# Minibinder variants against the PI3K delta RBD

The target was the PI3K-RBD domain of human phosphatidylinositol 4,5-bisphosphate 3-kinase catalytic subunit delta isoform.

Target sequence: NRALLVNVKFEGSEESFTFQVSTKDVPLALMACALRKKATVFRQPLVEQPEDYTLQVNGRHEYLYGSYPLCQFQYICSCLHSGLTPHLTMVH

Starting binder sequence: SAADQYRLYRLIVRLHRLESDLLHMRFFLPKTDANARIHARINRALGEVQRAADAVGDAYAAGDGSKIPEYAARTRRLERIVAILAREVRAILQ

Every structure and outcome described here was computed, and none rests on a measurement.

## Candidate 1: Y60->L

With Y60->L introduced, the binder's predicted affinity for the target fell. Y60, on helix 2, had rested against target F42, which leucine only grazed. Binder H24 also lost its packing against target L5, T18 and T85. The shorter side chain probably covered the F42 ring less well than an aromatic partner. The starting sequence remained the working design.

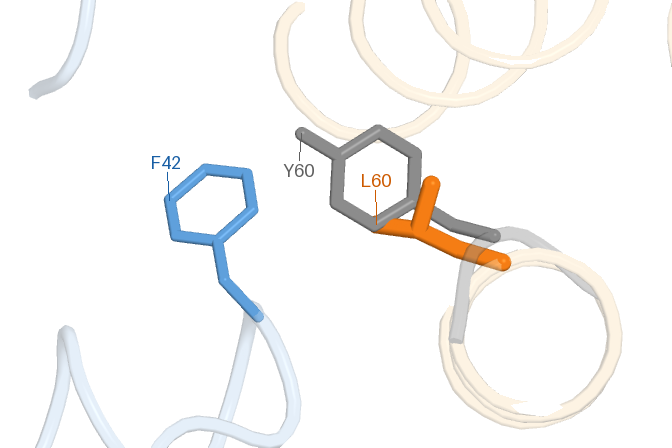
Y60->L beside target F42, with the old side chain gray, the new one orange and the target blue. The close-ups each come from a single predicted structure, whose polar contacts are dashed; some don't hold up in repeat predictions, and the text doesn't count them.

## Candidate 2: F28->Y

Against the target, the F28->Y variant was predicted to perform slightly better than the working design. On helix 1, F28 had leaned on target G83, whereas tyrosine hydrogen-bonded to the backbone and side chain of target T85. Adding a hydroxyl within reach of those polar groups plausibly explained the small gain. Y28 was carried forward.

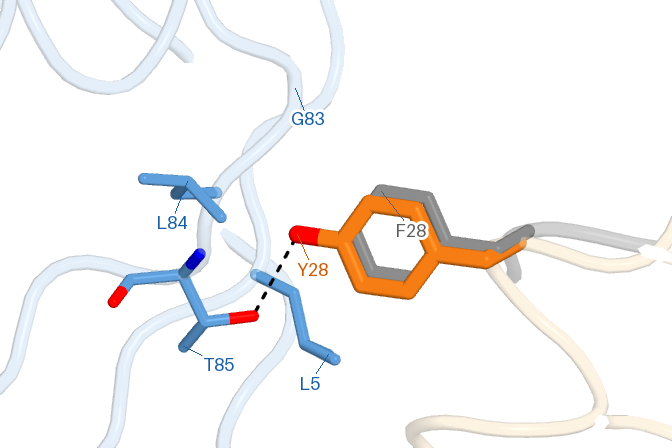
F28->Y with target L5, G83, L84 and T85.

## Candidate 3: Y28->G

With Y28->G in place, predicted binding fell. Glycine gave up the hydrogen bonds to target T85 and made no lasting contact of its own; its flexibility may also have weakened helix 1. New contacts from binder Y6 and Y9 to target E14 apparently did not compensate. Y28 stayed.

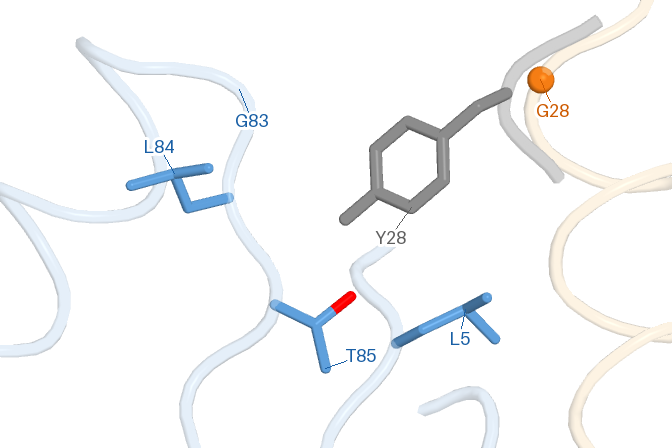
Y28->G with target L5, G83, L84 and T85.

## Candidate 4: Y28->H and G57->A

The variant carrying Y28->H and G57->A was predicted to bind less tightly than the working design. Histidine only brushed target G83 and T85, probably being too short to reproduce the tyrosine hydrogen bonds. On helix 2, A57 packed against target R43, which glycine had scarcely reached. Position 28 seemed the likelier cause, though the replacements were not separated. Neither was kept.

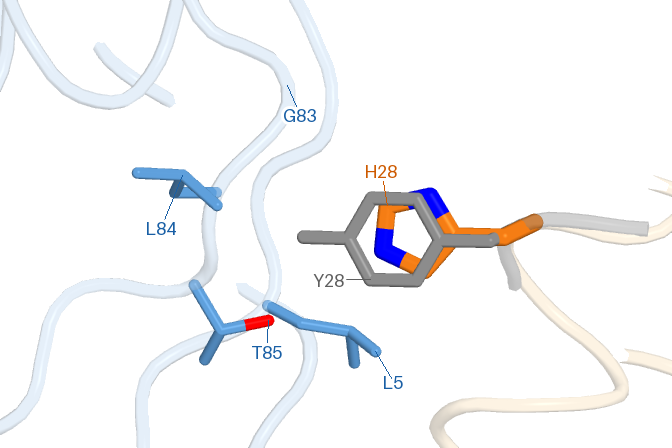
Y28->H with target L5, G83, L84 and T85.

## Candidate 5: G47->S and R51->D

Together, G47->S and R51->D seemed not to matter for predicted binding. Neither helix 2 position held a persistent target contact before or after, which may explain why even a charge reversal was tolerated. The working design was unchanged.

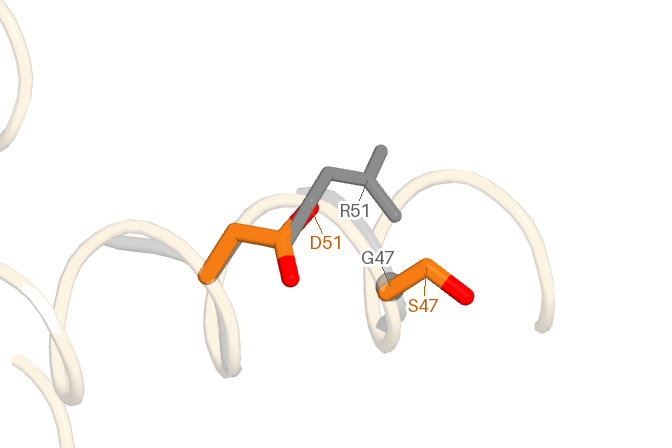
G47->S and R51->D, with no target residue near enough to be drawn.

## Candidate 6: I12->M

Once I12->M was introduced, computed affinity dropped. I12, on helix 1, had packed against target F42. Methionine reached both V41 and F42 of the target, but binder Y60 lost its own contact with F42. The longer, more flexible side chain may have displaced a useful neighbour, so I12 was not bettered by extra reach. It was retained.

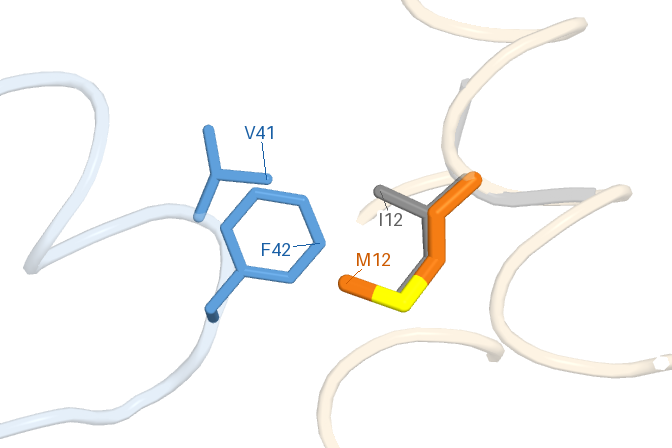
I12->M beside target V41 and F42.

## Candidate 7: H24->F and D58->E

The variant with H24->F and D58->E performed worse than the working design in the prediction. H24, on helix 1, had contacted target L5 and T18 and hydrogen-bonded to T85. Phenylalanine, lacking a polar group, merely skimmed L5 and T85. On helix 2, E58 kept the charge of D58 but lost its salt bridge to target R43, suggesting that length mattered. Either loss could have been responsible, and both replacements were dropped.

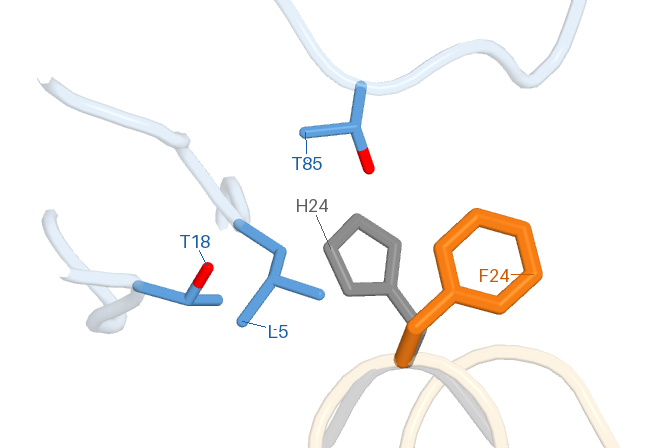
H24->F with target L5, T18 and T85.

## Candidate 8: R10->N and Y28->F

With R10->N and Y28->F in place, modelled binding weakened. On helix 1, neutral N10 lost the arginine's salt bridge to target E14. F28 returned to target G83 without the hydrogen bonds to T85, undoing the earlier slight gain, and binder H24 lost its packing. The share of each replacement was unresolved, and neither was carried forward.

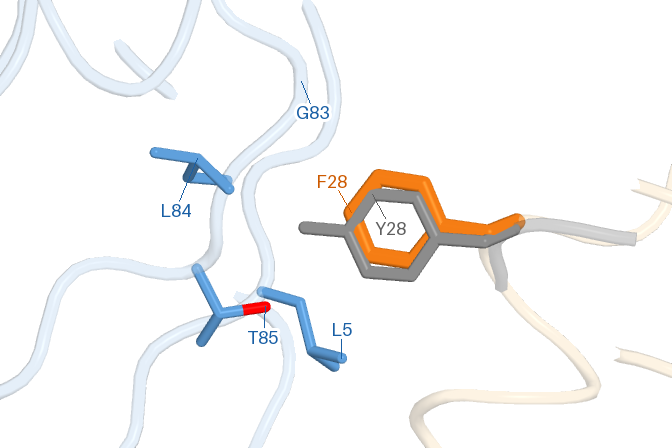
Y28->F with target L5, G83, L84 and T85.

## Candidate 9: R10->Y

The R10->Y variant was predicted to bind about as tightly as the working design. The salt bridge to target E14 gave way to a glancing contact, while binder V13 gained packing against E14 and binder Y28 against target G83. The bridge therefore looked dispensable, or easily compensated. R10 stayed.

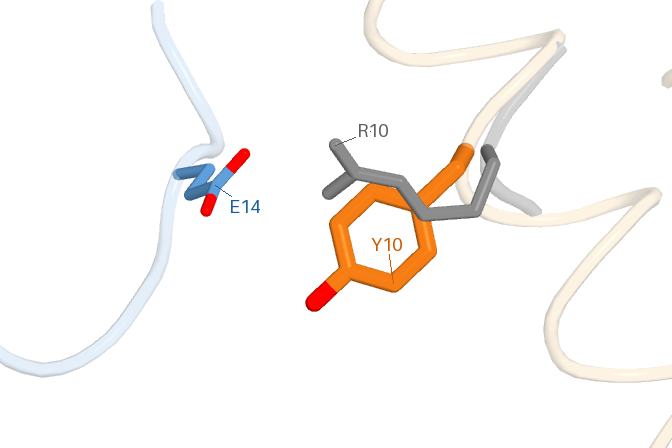
R10->Y beside target E14.

## Candidate 10: G57->A and E88->I

The pair G57->A and E88->I appeared to make little difference to computed binding. A57 again met target R43, and position 88, on helix 3, had no stable target contact with either side chain. Binder H24 lost its hold on target T18 and T85. Alanine thus seemed tolerated, pointing further to Y28->H as the liability in candidate 4. Neither replacement was adopted.

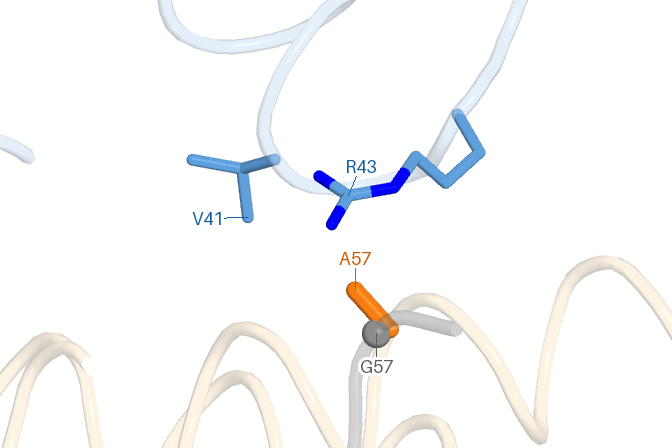
G57->A beside target V41 and R43.

## Candidate 11: I12->V and G57->Y

With I12->V and G57->Y introduced, predicted affinity fell sharply. The binder could not be placed reliably on the target, so no contacts were available to explain the result. G57 had lain close to target V41 and R43, where tyrosine may not have fitted, and valine may have covered target F42 less fully. Both were discarded.

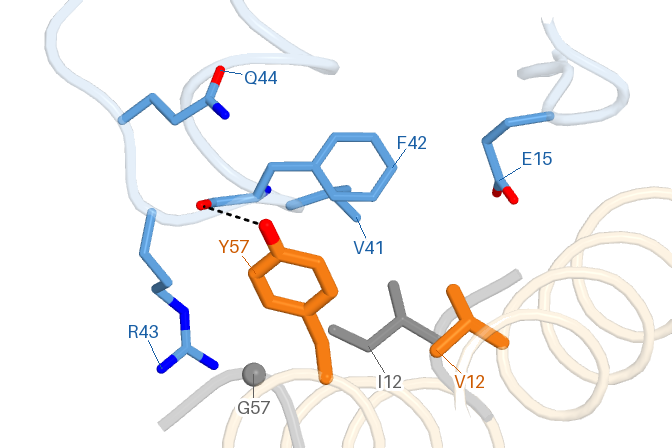
G57->Y and I12->V with target E15, V41, F42, R43 and Q44.

## Candidate 12: S20->N and I38->L

Against the target, the variant with S20->N and I38->L was predicted to outperform the working design. S20, on helix 1, had hydrogen-bonded to target T18. Asparagine, whose amide can both donate and accept, bonded to the backbones and side chains of target S16 and T18 and lay against F17 and T18. Position 38, on helix 2, had no regular target contact before or after. The new bonds offered an explanation, but did not isolate the cause. Both replacements entered the working design.

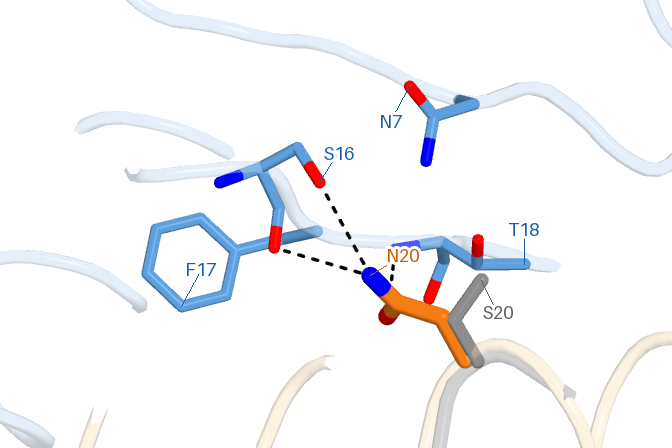
S20->N with target N7, S16, F17 and T18.

## Candidate 13: H16->N and H24->E

With H16->N and H24->E in place, predicted binding stayed level. On helix 1, N16 kept the histidine's contact with target F17, lost V41 and bonded to the S16 backbone. E24 still touched target L5 and restored a hydrogen bond to T85 that H24 had lost in candidate 12. Binder Y60 came away from target F42. Gains and losses may have cancelled, and the pair was not kept.

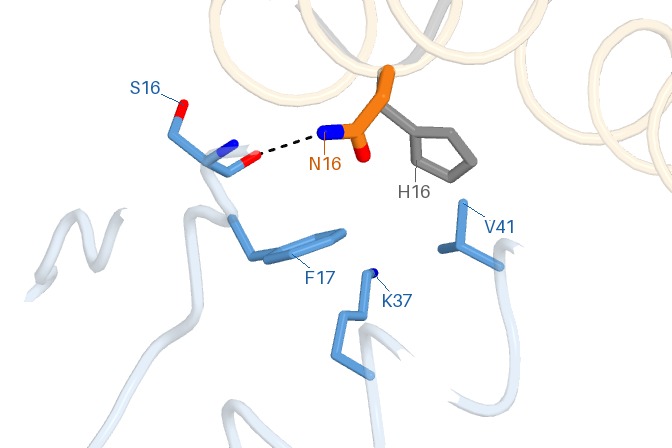
H16->N with target S16, F17, K37 and V41.

## Candidate 14: N20->S

The N20->S variant was expected to bind about as tightly as the working design. Serine bonded to the backbone and side chain of target T18 but gave up S16 and F17, while binder H24 regained its bond to target T85. With L38 present, asparagine's wider network thus seemed unnecessary, and the contacts did not fully explain the gain in candidate 12. N20 remained.

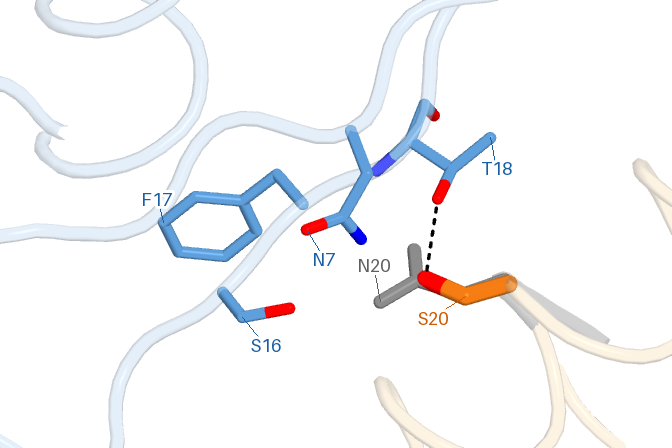
N20->S with target N7, S16, F17 and T18.

## Candidate 15: Y9->K and L23->Y

Combining Y9->K and L23->Y seemed to hurt predicted binding severely. On helix 1, K9 stayed against target F42 but lost the tyrosine's hydrogen bond to E15 and formed no salt bridge instead. Y23 lay on target T18 as leucine had, while binder H16 lost target F17. A charge beside F42 or excess bulk at position 23 might have been costly, though the contact changes were modest for so large a drop. Neither replacement was retained.

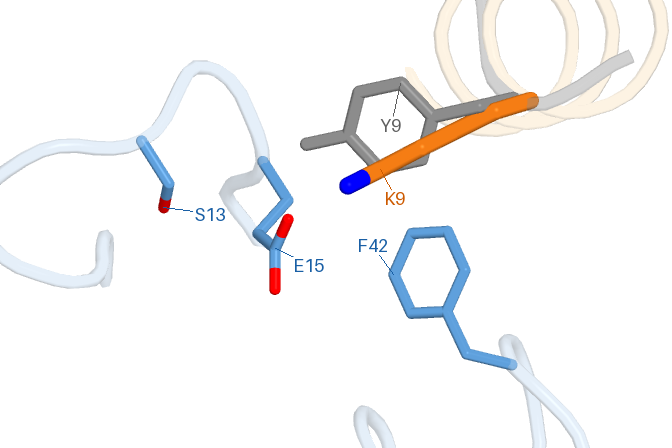
Y9->K with target S13, E15 and F42.

## Candidate 16: H24->E and G57->S

With H24->E and G57->S introduced, computed affinity rose. E24 preserved the packing against target L5 and added a hydrogen bond to T85. S57 bonded to the backbone of target V41, which glycine had hardly contacted. A small hydroxyl side chain plausibly suited that close approach, although neither replacement was tested alone. Both joined the working design.

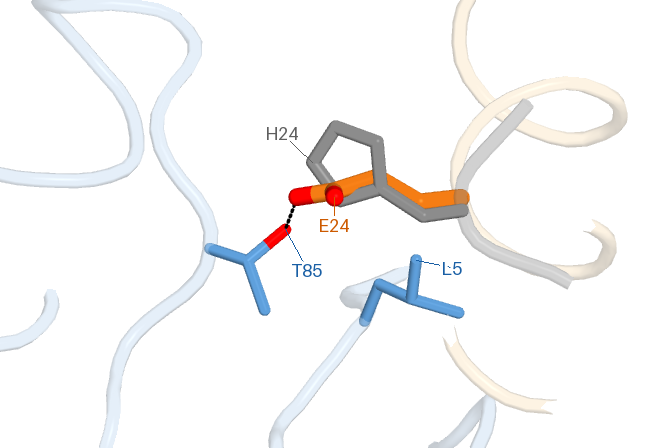
H24->E beside target L5 and T85.

## Candidate 17: Y9->L

The Y9->L variant was predicted to perform on par with the working design. Leucine lost the hydrogen bonds to target E15 and the E14 backbone but remained against F42. Nonpolar cover for F42 therefore seemed to be this position's main contribution, consistent with the poor showing of the lysine-containing pair. Y9 stayed.

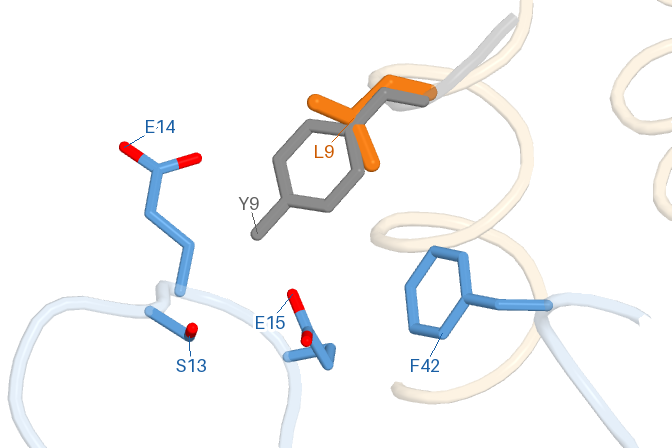
Y9->L with target S13, E14, E15 and F42.

## Candidate 18: E19->D and A61->Y

With E19->D and A61->Y in place, modelled binding held steady. On helix 1, the shorter D19 lost the salt bridge to target K37. On helix 2, Y61 sat against target R43 as alanine had. Both changes may have been minor, or they may have offset each other. Neither was adopted.

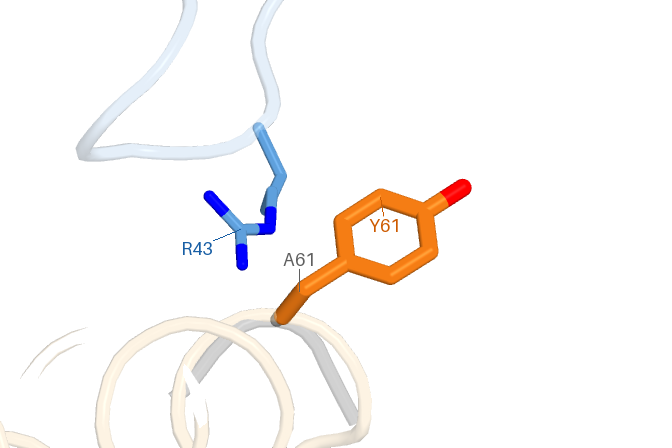
A61->Y beside target R43.

## The resulting design

The best design was candidate 16, carrying S20->N, H24->E, F28->Y, I38->L and G57->S. It was predicted to bind far better than the start, with a confidently modelled interface.

Final binder sequence: SAADQYRLYRLIVRLHRLENDLLEMRFYLPKTDANARLHARINRALGEVQRAADAVSDAYAAGDGSKIPEYAARTRRLERIVAILAREVRAILQ

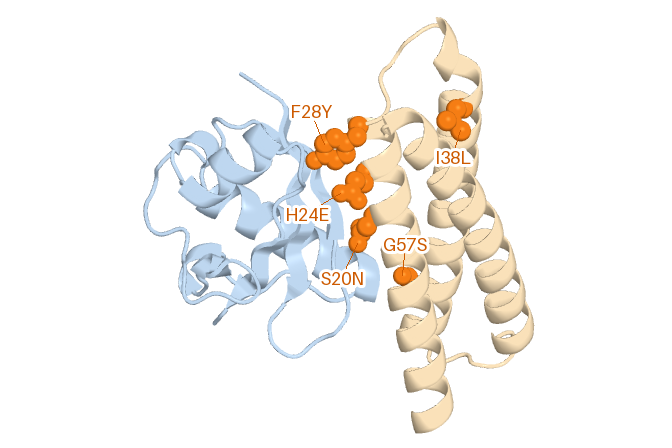
The final complex, with the target pale blue, the binder pale orange and side chains that differ from the start as orange spheres.

## What the predictions favored

The predictions favored nonpolar cover for target F42: tyrosine or leucine at binder position 9, isoleucine at 12 and tyrosine at 60. Nearby, they favored a small residue at binder 57, with serine reaching the target V41 backbone, while binder D54 and D58 paired with target R43.

Along the target's strands, the best design used H16, L23 and F27 for packing, and position 20 accepted asparagine or serine as a partner for target T18. Target T85 was best served by hydrogen-bonding side chains: tyrosine at binder 28 and, in combination with S57, glutamate at 24. The salt bridges from binder R10 and E19 appeared less important.

The predictions argued against leucine at 60, methionine at 12, and shortening Y28 or removing its hydroxyl. On the evidence of paired replacements only, they also disfavored H24->F with D58->E and, most strongly, I12->V with G57->Y and Y9->K with L23->Y.